# Editing a nanobody against a YqaJ viral recombinase family protein

Target, a YqaJ viral recombinase family protein from Eubacteriales: MILHDPQTRQEWLMHRKGGIGGSDAACVVGLNQYKSNVQLWEEKVGLSKAKDISNQAAVAFGIAAEPVIRDLFRVEHPEFEIEHHPFRMYAEENHKWLYATLDGELMLRQENARGILEIKTCTLQNSVQWEEWNNQLPQNYYVQVLHQLLATGWDFVCLCAYLRYTSGGMPRKQIREYTIMRSDVLDDLEWLLEKEETFWQMVQTQAKPALILPEI

Starting nanobody, numbered sequentially along the chain: QVQLVETGGGLVQPGGSLRLSCTASGYIKNEESSNWVRQAPGKGLEWLSGIDRDGGTTYYVDSVKGRFTISRDNAKNTLYLQMNSLQPDDTAVYFCARVEKPLRGGPPLYYWGQGTQVTVSS

Backbone model:
């Protein structure tokens, strides 16, 4: 359901303090290399402030490129009706603290199936990063799309990845598309819901969680 | 999410014994194993011992075999390390680490306690 539909970015930022958004999901489970679950908890309880990284060059490129990538996706996918509501927040009725704002809302014109468009811009510099995109999503982005499926209850996610790299000293790009069906990931959805629910309970009770890392 | 709290550290003379406990407030649904890890002053992390989810299999690094015993009480959600014949080079901060492998094809996730200090000196 639509939880909020603010008209301004400032109002949207205020509503995001009341829960866990899609960009928080990887942090909650220790799969974000830049912010731990403990650091996210400190932000949510008010012990620290989130940093504004909107002026970093890679972030600025992604913001500027997103509407262009969405329009290209629209042209290439006539089977979809596509809407974009930049500040609309979705949440499941029984978990209003678990919300998502989407890069696009997809409707299959002939099947009444609803999907999510997620747009990612990334710069890839080595073979380890390329392997993360080889017939799979990087785990941090996979958790983000699982979160979006939880928040919307919708049928699928299309992730459109705009991958930038250098080859032969020249800037290059490659576009890849990934589809995740809700029906194929039900066990992972149940897992993520439990982790996010218990994280949010610890925010509400100001109980500091144990640090989660992907390796010993 | 869980909280992990280690207790039972302290100052002990060489040859002495201590029993460490690590109590979880919460449940790790897909726990694979629980472990003890230590960090001596100025050193890196050293894995010491592990125990599987049901307590049937235990593992030890050679330097503590015969002196340390890992056990668990799942009803109390508590992990134990019995440390006997302690020596000065056992001085360290001791951490419990619980391991979950939650996503298919994903990496194991390690939940860390805050640590408890063990000091062995005359």
């Amino acid at each position: 359901m639509i939880l909020h539909d603010p008209q301004t970015r400032q109002e949207w930022l205020m509503h995001r303090k009341g829960g866990i958004g899609g960009s928080d999901a990887a942090c909650v489970v220790g799969l974000n290399q830049y912010k731990s679950n403990v650091q996210l908890w400190e932000e949510k309880v008010g012990l620290s402030k989130a940093k504004d990284i909107s002026n970093q060059a890679a972030v600025a490129f992604g913001i500027a490129a997103e509407p262009v990538i969405r329009d290209l996706f629209r042209v290439e996918h006539p089977e979809f009706e596509i809407e974009h509501h930049p500040f609309r927040m979705y949440a499941e009725e029984n978990h209003k603290w678990l919300y998502a704002t989407l890069d696009g809302e997809l409707m299959l014109r002939q099947e009444n199936a609803r999907g999510i468009l997620e747009i990612k811009t990334c710069t890839l510099q080595n073979s380890v990063q390329w392997e993360e995109w080889n017939n799979q999503l990087p785990q941090n982005y996979y958790v983000q799309v699982l979160h979006q499926l939880l928040a919307t209850g919708w049928d699928f996610v299309c992730l459109c990845a705009y991958l930038r790299y250098t080859s032969g000293g020249m800037p290059r790009k490659q576009i890849r598309e990934y589809t995740i069906m809700r029906s194929d990931v039900l066990d992972d959805l149940e897992w993520l819901l439990e982790k996010e629910e218990t994280f949010w309970q610890m925010v509400q009770t100001q109980a500091k969680p144990a640090l989660i890392l992907p390796e010993i | 999410q869980v909280q992990l709290v280690e207790t039972g550290g302290g100052l002990v003379q060489p040859g002495g014994s201590l029993r460490l406990s690590c109590t979880a407030s919460g449940y790790i649904k897909n726990e694979e194993s629980s472990n003890w890890v230590r960090q001596a002053p100025g050193k890196g992390l050293e894995w010491l011992s592990g125990i599987d989810r049901d307590g049937g299999t235990t593992y030890y690094v050679d330097s503590v075999k015969g002196r340390f015993t890992i056990s668990r009480d799942n009803a109390k959600n508590t992990l134990y390390l019995q440390m006997n014949s302690l020596q000065p080079d056992d001085t360290a901060v001791y951490f419990c680490a619980r391991v979950e492998k939650p996503l298919r094809g994903g990496p194991p996730l390690y939940y860390w306690g805050q640590g408890t200090q063990v000091t062995v000196s005359s």

All structures and binding outcomes here were computed, and none was measured.

## The CDR3 tip and the target's helices

The first mutant was L103F, at a CDR3 leucine that rested against the target's D188. It was predicted to improve binding and became the running best. The phenylalanine kept that contact and also reached target L31, Y142, V143 and W191, while the binder's G105 gained a backbone hydrogen bond to target Q139. The ring probably filled a largely hydrophobic patch that leucine was too short to cover.

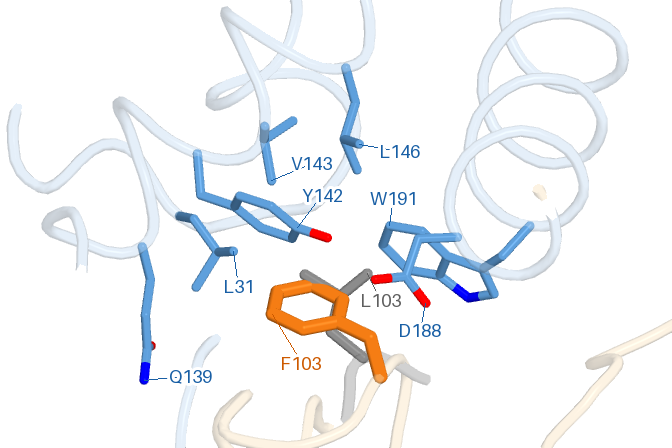
L103F, with the old side chain in gray, the new one in orange and target residues, including L31, Y142, V143, D188 and W191, in blue. Each close-up shows one of several predicted models, with close polar atoms joined by dashes; the text counts only contacts that most of the models share.

P102G+P108M replaced two CDR3 prolines: P102 lay against target W191, and P108 made a backbone hydrogen bond with target E215. The pair ranked better and was carried forward. G102 only grazed W191, whereas M108 kept the backbone bond and added packing against E215. The binder's R104 gained a backbone hydrogen bond to target D188, and its P107 settled against target P214, though G105 lost its new bond. A less constrained loop may have seated better, but neither edit was tested alone.

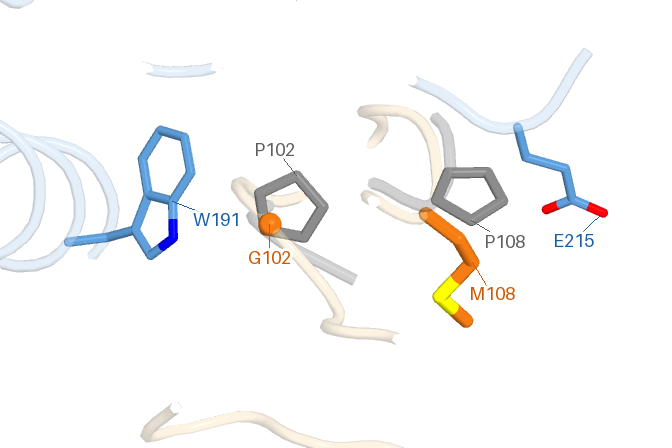
P102G+P108M beside target W191 and E215.

## CDR1 and the body of CDR3

S34M changed a CDR1 serine that had no consistent contact with the target. It scored below the running best and was dropped. Methionine found no lasting contact either, but the binder's Q1 lost its hydrogen bonds to target N37 and T198, and its L109 came away from target P214. The effect was presumably indirect, since contacts at the edited position did not explain it.

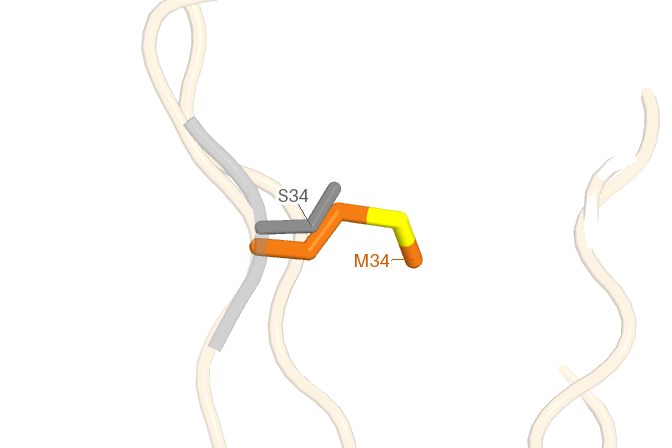
S34M, with no target residue near enough to draw.

In N30D+R104L+P107L, the original N30 in CDR1 brushed target W191, R104 bonded through its backbone to target D188, and P107 sat against target L31, Q139 and P214. The mutant ranked far worse. It could not be placed reliably on the target, so there were no new contacts to read. Losing the proline's rigidity was one possible cause, and the shift toward negative charge was another.

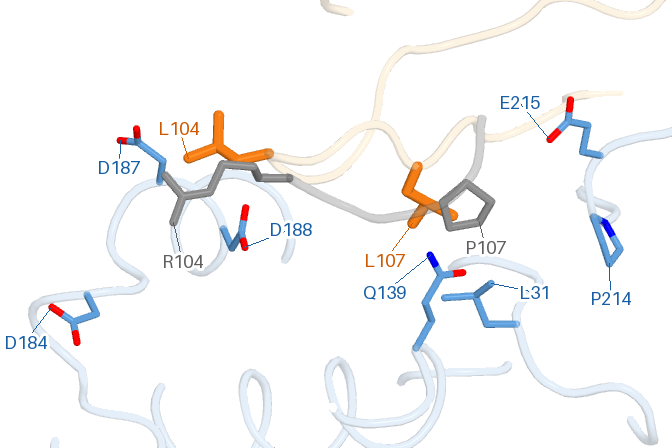
R104L and P107L, with target residues including L31, Q139, D188 and P214.

K101R exchanged one positive side chain for another at a CDR3 position with no stable target contact. Predicted binding was about the same, and the running best kept its lysine. Arginine only skimmed target W191, apparently adding too little to matter.

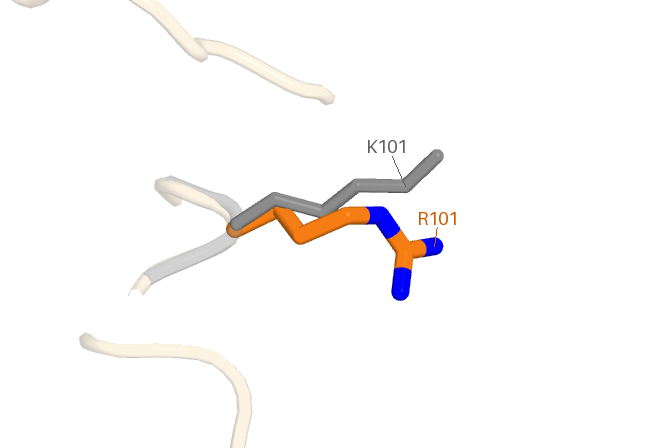
K101R, shown without target residues because none lay close enough.

G102I+G105Q gave side chains to two CDR3 glycines, which lightly touched target W191 and Q139, respectively. This was expected to hurt binding badly. I102 packed against W191, and Q105 grazed target Q136. The binder's F103 traded target L31 and Q139 for L146, and R104 lost its backbone bond to target D188. The added bulk seemed to displace the loop tip, gaining contact at the expense of its neighbours.

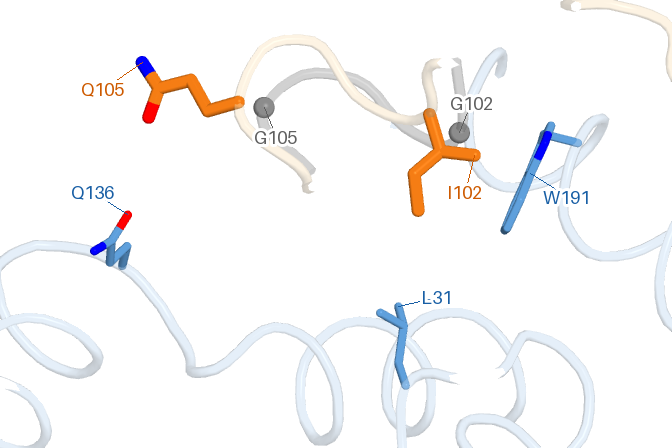
G102I+G105Q near target L31, Q136 and W191.

## CDR3 between the target's strand and helices

K101R+L109R+Y110D combined the earlier arginine edit with two new charges. L109 had nestled among target L31, W191, I212 and P214, while Y110 paired backbones with target L213 and leaned on target E215. The mutant scored far below the running best, with no dependable model of the complex. Because K101R alone had been neutral, the other two edits were the likelier cause. Arginine would be a poor match for the nonpolar surroundings of binder position 109.

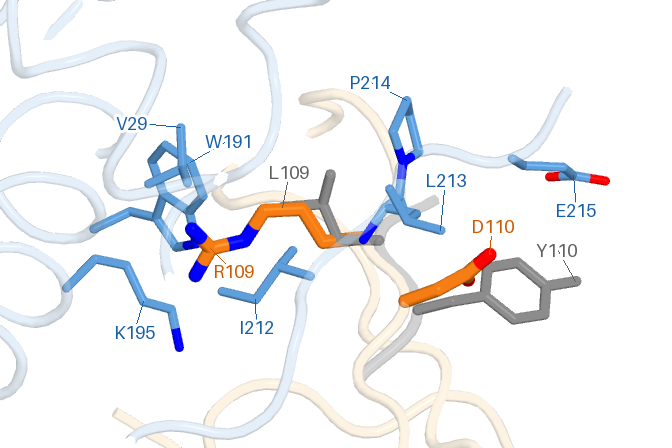
L109R and Y110D laid onto the earlier design's pose, with target residues including W191, I212, L213 and E215.

Next came F103M+G105N+Y111I, all in CDR3. F103 had covered target L31, Q139, Y142, V143, D188 and W191, and G105 had brushed Q139. Y111 had hydrogen-bonded to target K195 and packed against target I212. The combination was predicted to improve binding and became the running best.

M103 retained the packing on target Y142, V143, D188 and W191, N105 still only brushed Q139, and I111 made glancing contact with target A210, L211 and I212. Flexible, nonpolar methionine plausibly suited the helical patch. Still, the thinner contacts did not explain the gain, and no single edit could be credited.

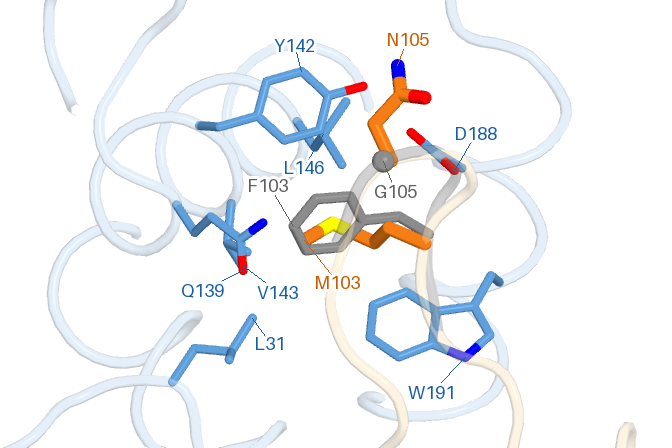
F103M and G105N, with target residues including Q139, Y142, V143, D188 and W191.

## The CDR3 turn beside target W191

G102I was then tried alone, replacing the glycine that just reached target W191. It ranked far worse, and the model settled on no convincing binding position. Isoleucine was therefore damaging without G105Q. The turn may have needed a backbone shape that glycine adopts easily and a bulky, β-branched residue resists.

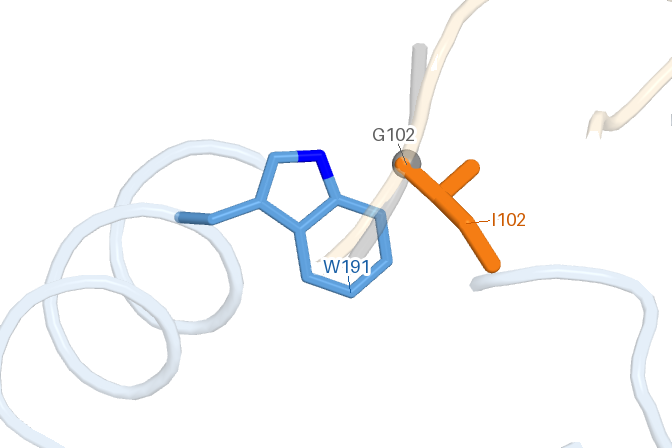
G102I next to target W191.

K101H+G102Q+Y110F altered two residues in light contact with target W191, plus the tyrosine that paired with target L213 and rested on target E215. The mutant was predicted to impair binding severely, and its placement was too uncertain to show contacts. Phenylalanine can make the same backbone bond as tyrosine, so losing G102 was a reasonable suspect, though the edits were not separated.

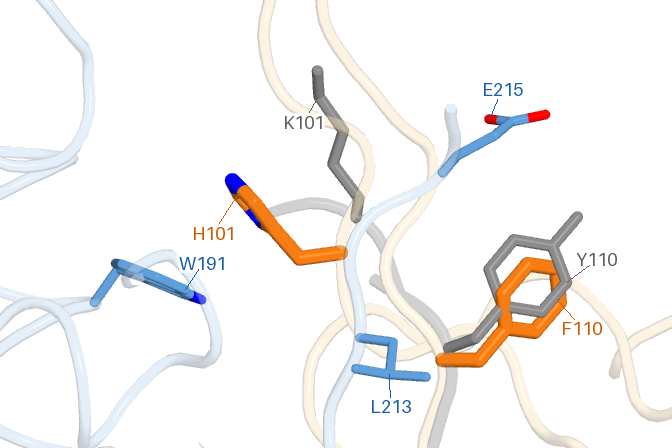
K101H and Y110F laid onto the earlier design's pose, beside target W191, L213 and E215.

In N30G+G102A+N105D, the old contacts were all faint: N30 and G102 with target W191, and N105 with target Q139. This mutant scored below the running best. G30 had no persistent contact, A102 packed against W191, and D105 remained at the edge of Q139. The binder's L109 swapped target W191 for L31, its P107 left target P214, and its Q3 left target M202. Even a methyl group at 102 may have nudged the loop, although the other edits could have contributed.

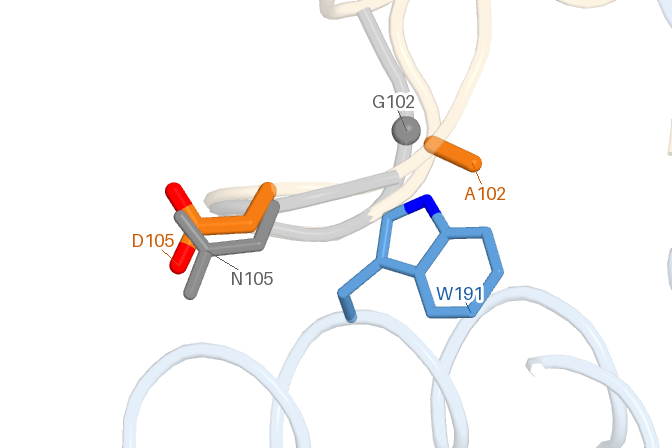
G102A and N105D with target W191.

## CDR3 around target L31, I212 and P214

P107I replaced the proline lying against target L31 and P214. It was expected to hurt binding greatly, and no trustworthy bound structure emerged. Isoleucine is also nonpolar, which suggested that proline's compact ring or its restraint on the backbone was what counted.

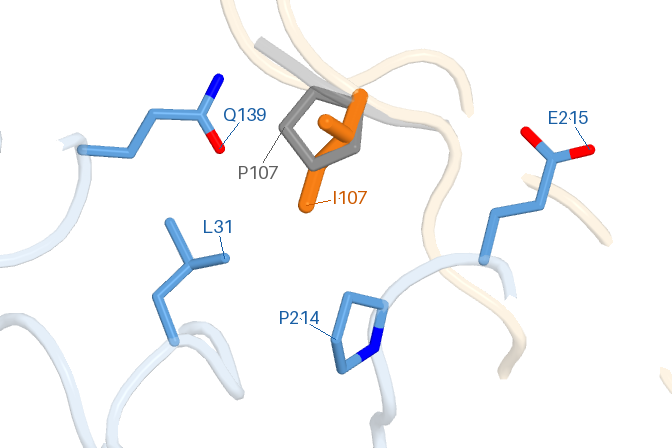
P107I among target L31, Q139, P214 and E215.

R104K+L109V changed the arginine whose backbone bonded to target D188 and the leucine that contacted target W191, I212 and P214. The pair ranked far worse. K104 preserved the backbone bond, but V109 reached only I212. The binder's P107 lost target P214, while its Q1 lost a backbone bond to target T198 and gained packing on target P209. Valine was probably too short to bridge the target's helix and strand, though a cost from R104K could not be excluded.

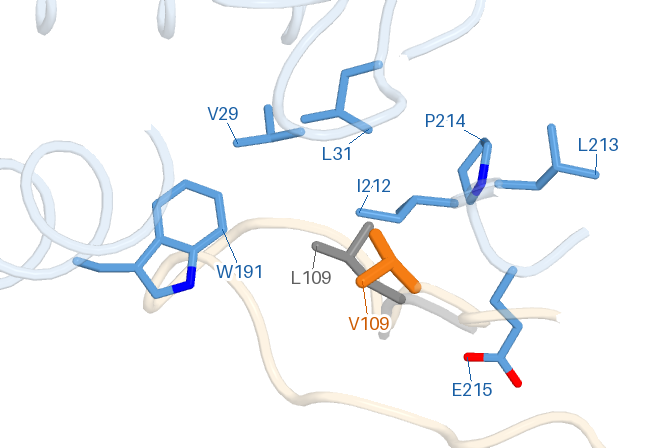
L109V, with target residues including L31, W191, I212 and P214.

P107L, previously part of a triple mutant, was tested by itself at the proline touching target L31 and P214. It scored far below the running best and gave no reliable placement. Leucine lacks isoleucine's β-branch yet fared similarly, which pointed to the loss of proline itself.

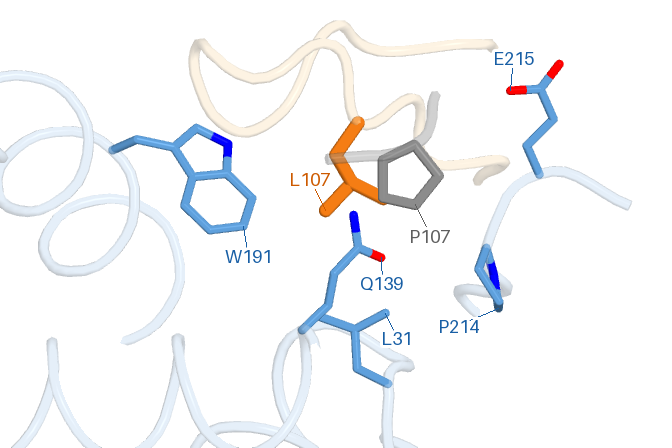
P107L near target L31, Q139, W191, P214 and E215.

L109I moved the branch point of the side chain that sat against target W191, I212 and P214. The edit was predicted to impair binding sharply. I109 held W191 and I212 but missed P214. Nearby, the binder's P107 lost its packing on target L31, and M108 its packing on target E215. With size unchanged and hydrophobicity similar, shape was the likely difference.

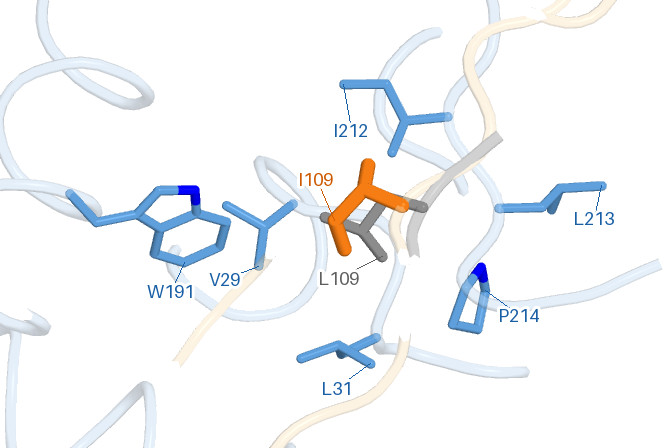
L109I, with target residues including V29, W191, I212 and P214.

## Across the CDR3 contact surface

G102L+L109M+Y110K edited the glycine beside target W191, the leucine spanning target W191, I212 and P214, and the tyrosine alongside target L213 and E215. It ranked far worse, with no credible arrangement on the target. Bulk at 102 and a different shape at 109 had each been costly before, so either might have been responsible. The lysine's effect could not be separated from theirs.

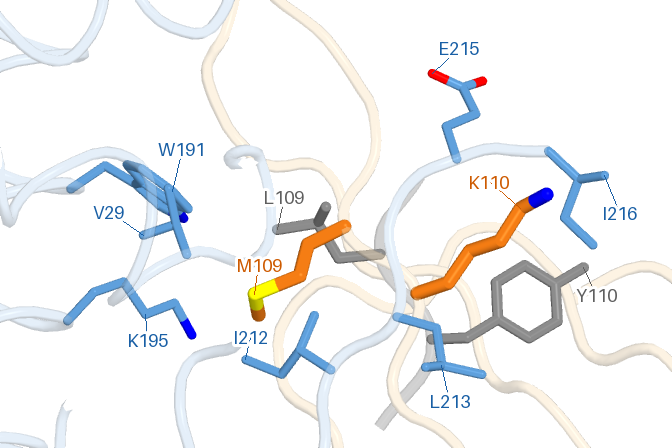
L109M and Y110K laid onto the earlier design's pose, with target residues including W191, I212, L213 and E215.

Before M103Y+R104K+P107W, M103 lay on target Y142, V143, D188 and W191, R104 made its backbone bond to D188, and P107 met target L31 and P214. The mutant scored far below the running best, and its bound position was unresolved. Removing P107 could have been enough, judging by the single edits there, and two large aromatic rings may also have crowded the loop.

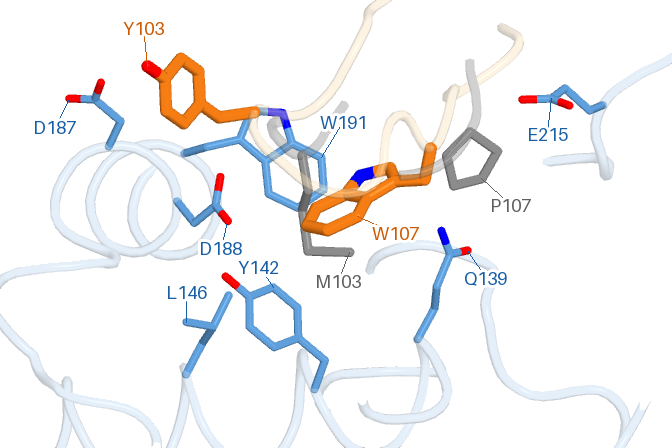
M103Y and P107W, with target residues including Q139, Y142, D188, W191 and E215.

## The whole interface

The best design overall carried P102G+L103M+G105N+P108M+Y111I. It ranked far better than the starting nanobody, and its interface was predicted with confidence.

Final nanobody: QVQLVETGGGLVQPGGSLRLSCTASGYIKNEESSNWVRQAPGKGLEWLSGIDRDGGTTYYVDSVKGRFTISRDNAKNTLYLQMNSLQPDDTAVYFCARVEKGMRNGPMLYIWGQGTQVTVSS

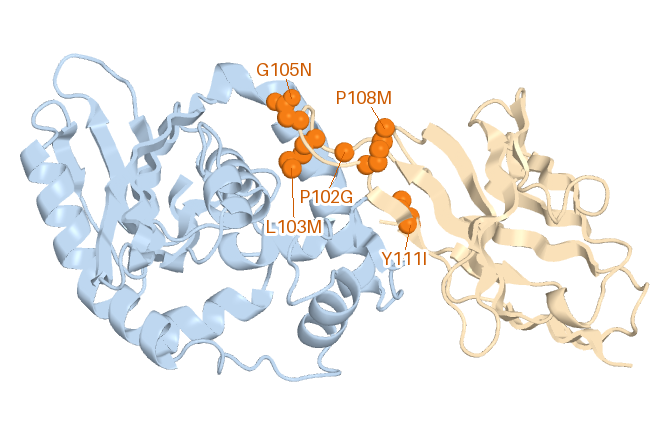
The final complex, with the target in pale blue, the binder in pale orange and the side chains that differ from the start as orange spheres.

The predictions favored a binder that paired its backbone with the target's C-terminal stretch: binder V2, W112, Y110 and M108 bonded to target A210, L211, L213 and E215, respectively. In the framework, Q1 hydrogen-bonded to target V28, N37 and T198, and Q3 to target K208. Salt bridges joined binder K29 to target E190 and binder E100 to target K195. The framework and salt-bridge residues were never edited, so their importance rested on modelled contacts alone.

Within CDR3, the predictions favored a long nonpolar side chain at 103, methionine or phenylalanine, against target Y142, V143 and W191. They also favored glycine at 102, proline at 107 against target L31 and P214, and specifically leucine at 109, bridging target W191 to I212 and P214. The binder's R104 backbone bonded to target D188 in the best design, while the hydrogen bond from Y111 appeared dispensable. The changes to avoid were bulk at 102, replacement of P107, methionine at 34 and any of the tested substitutes for L109, even one as similar as isoleucine.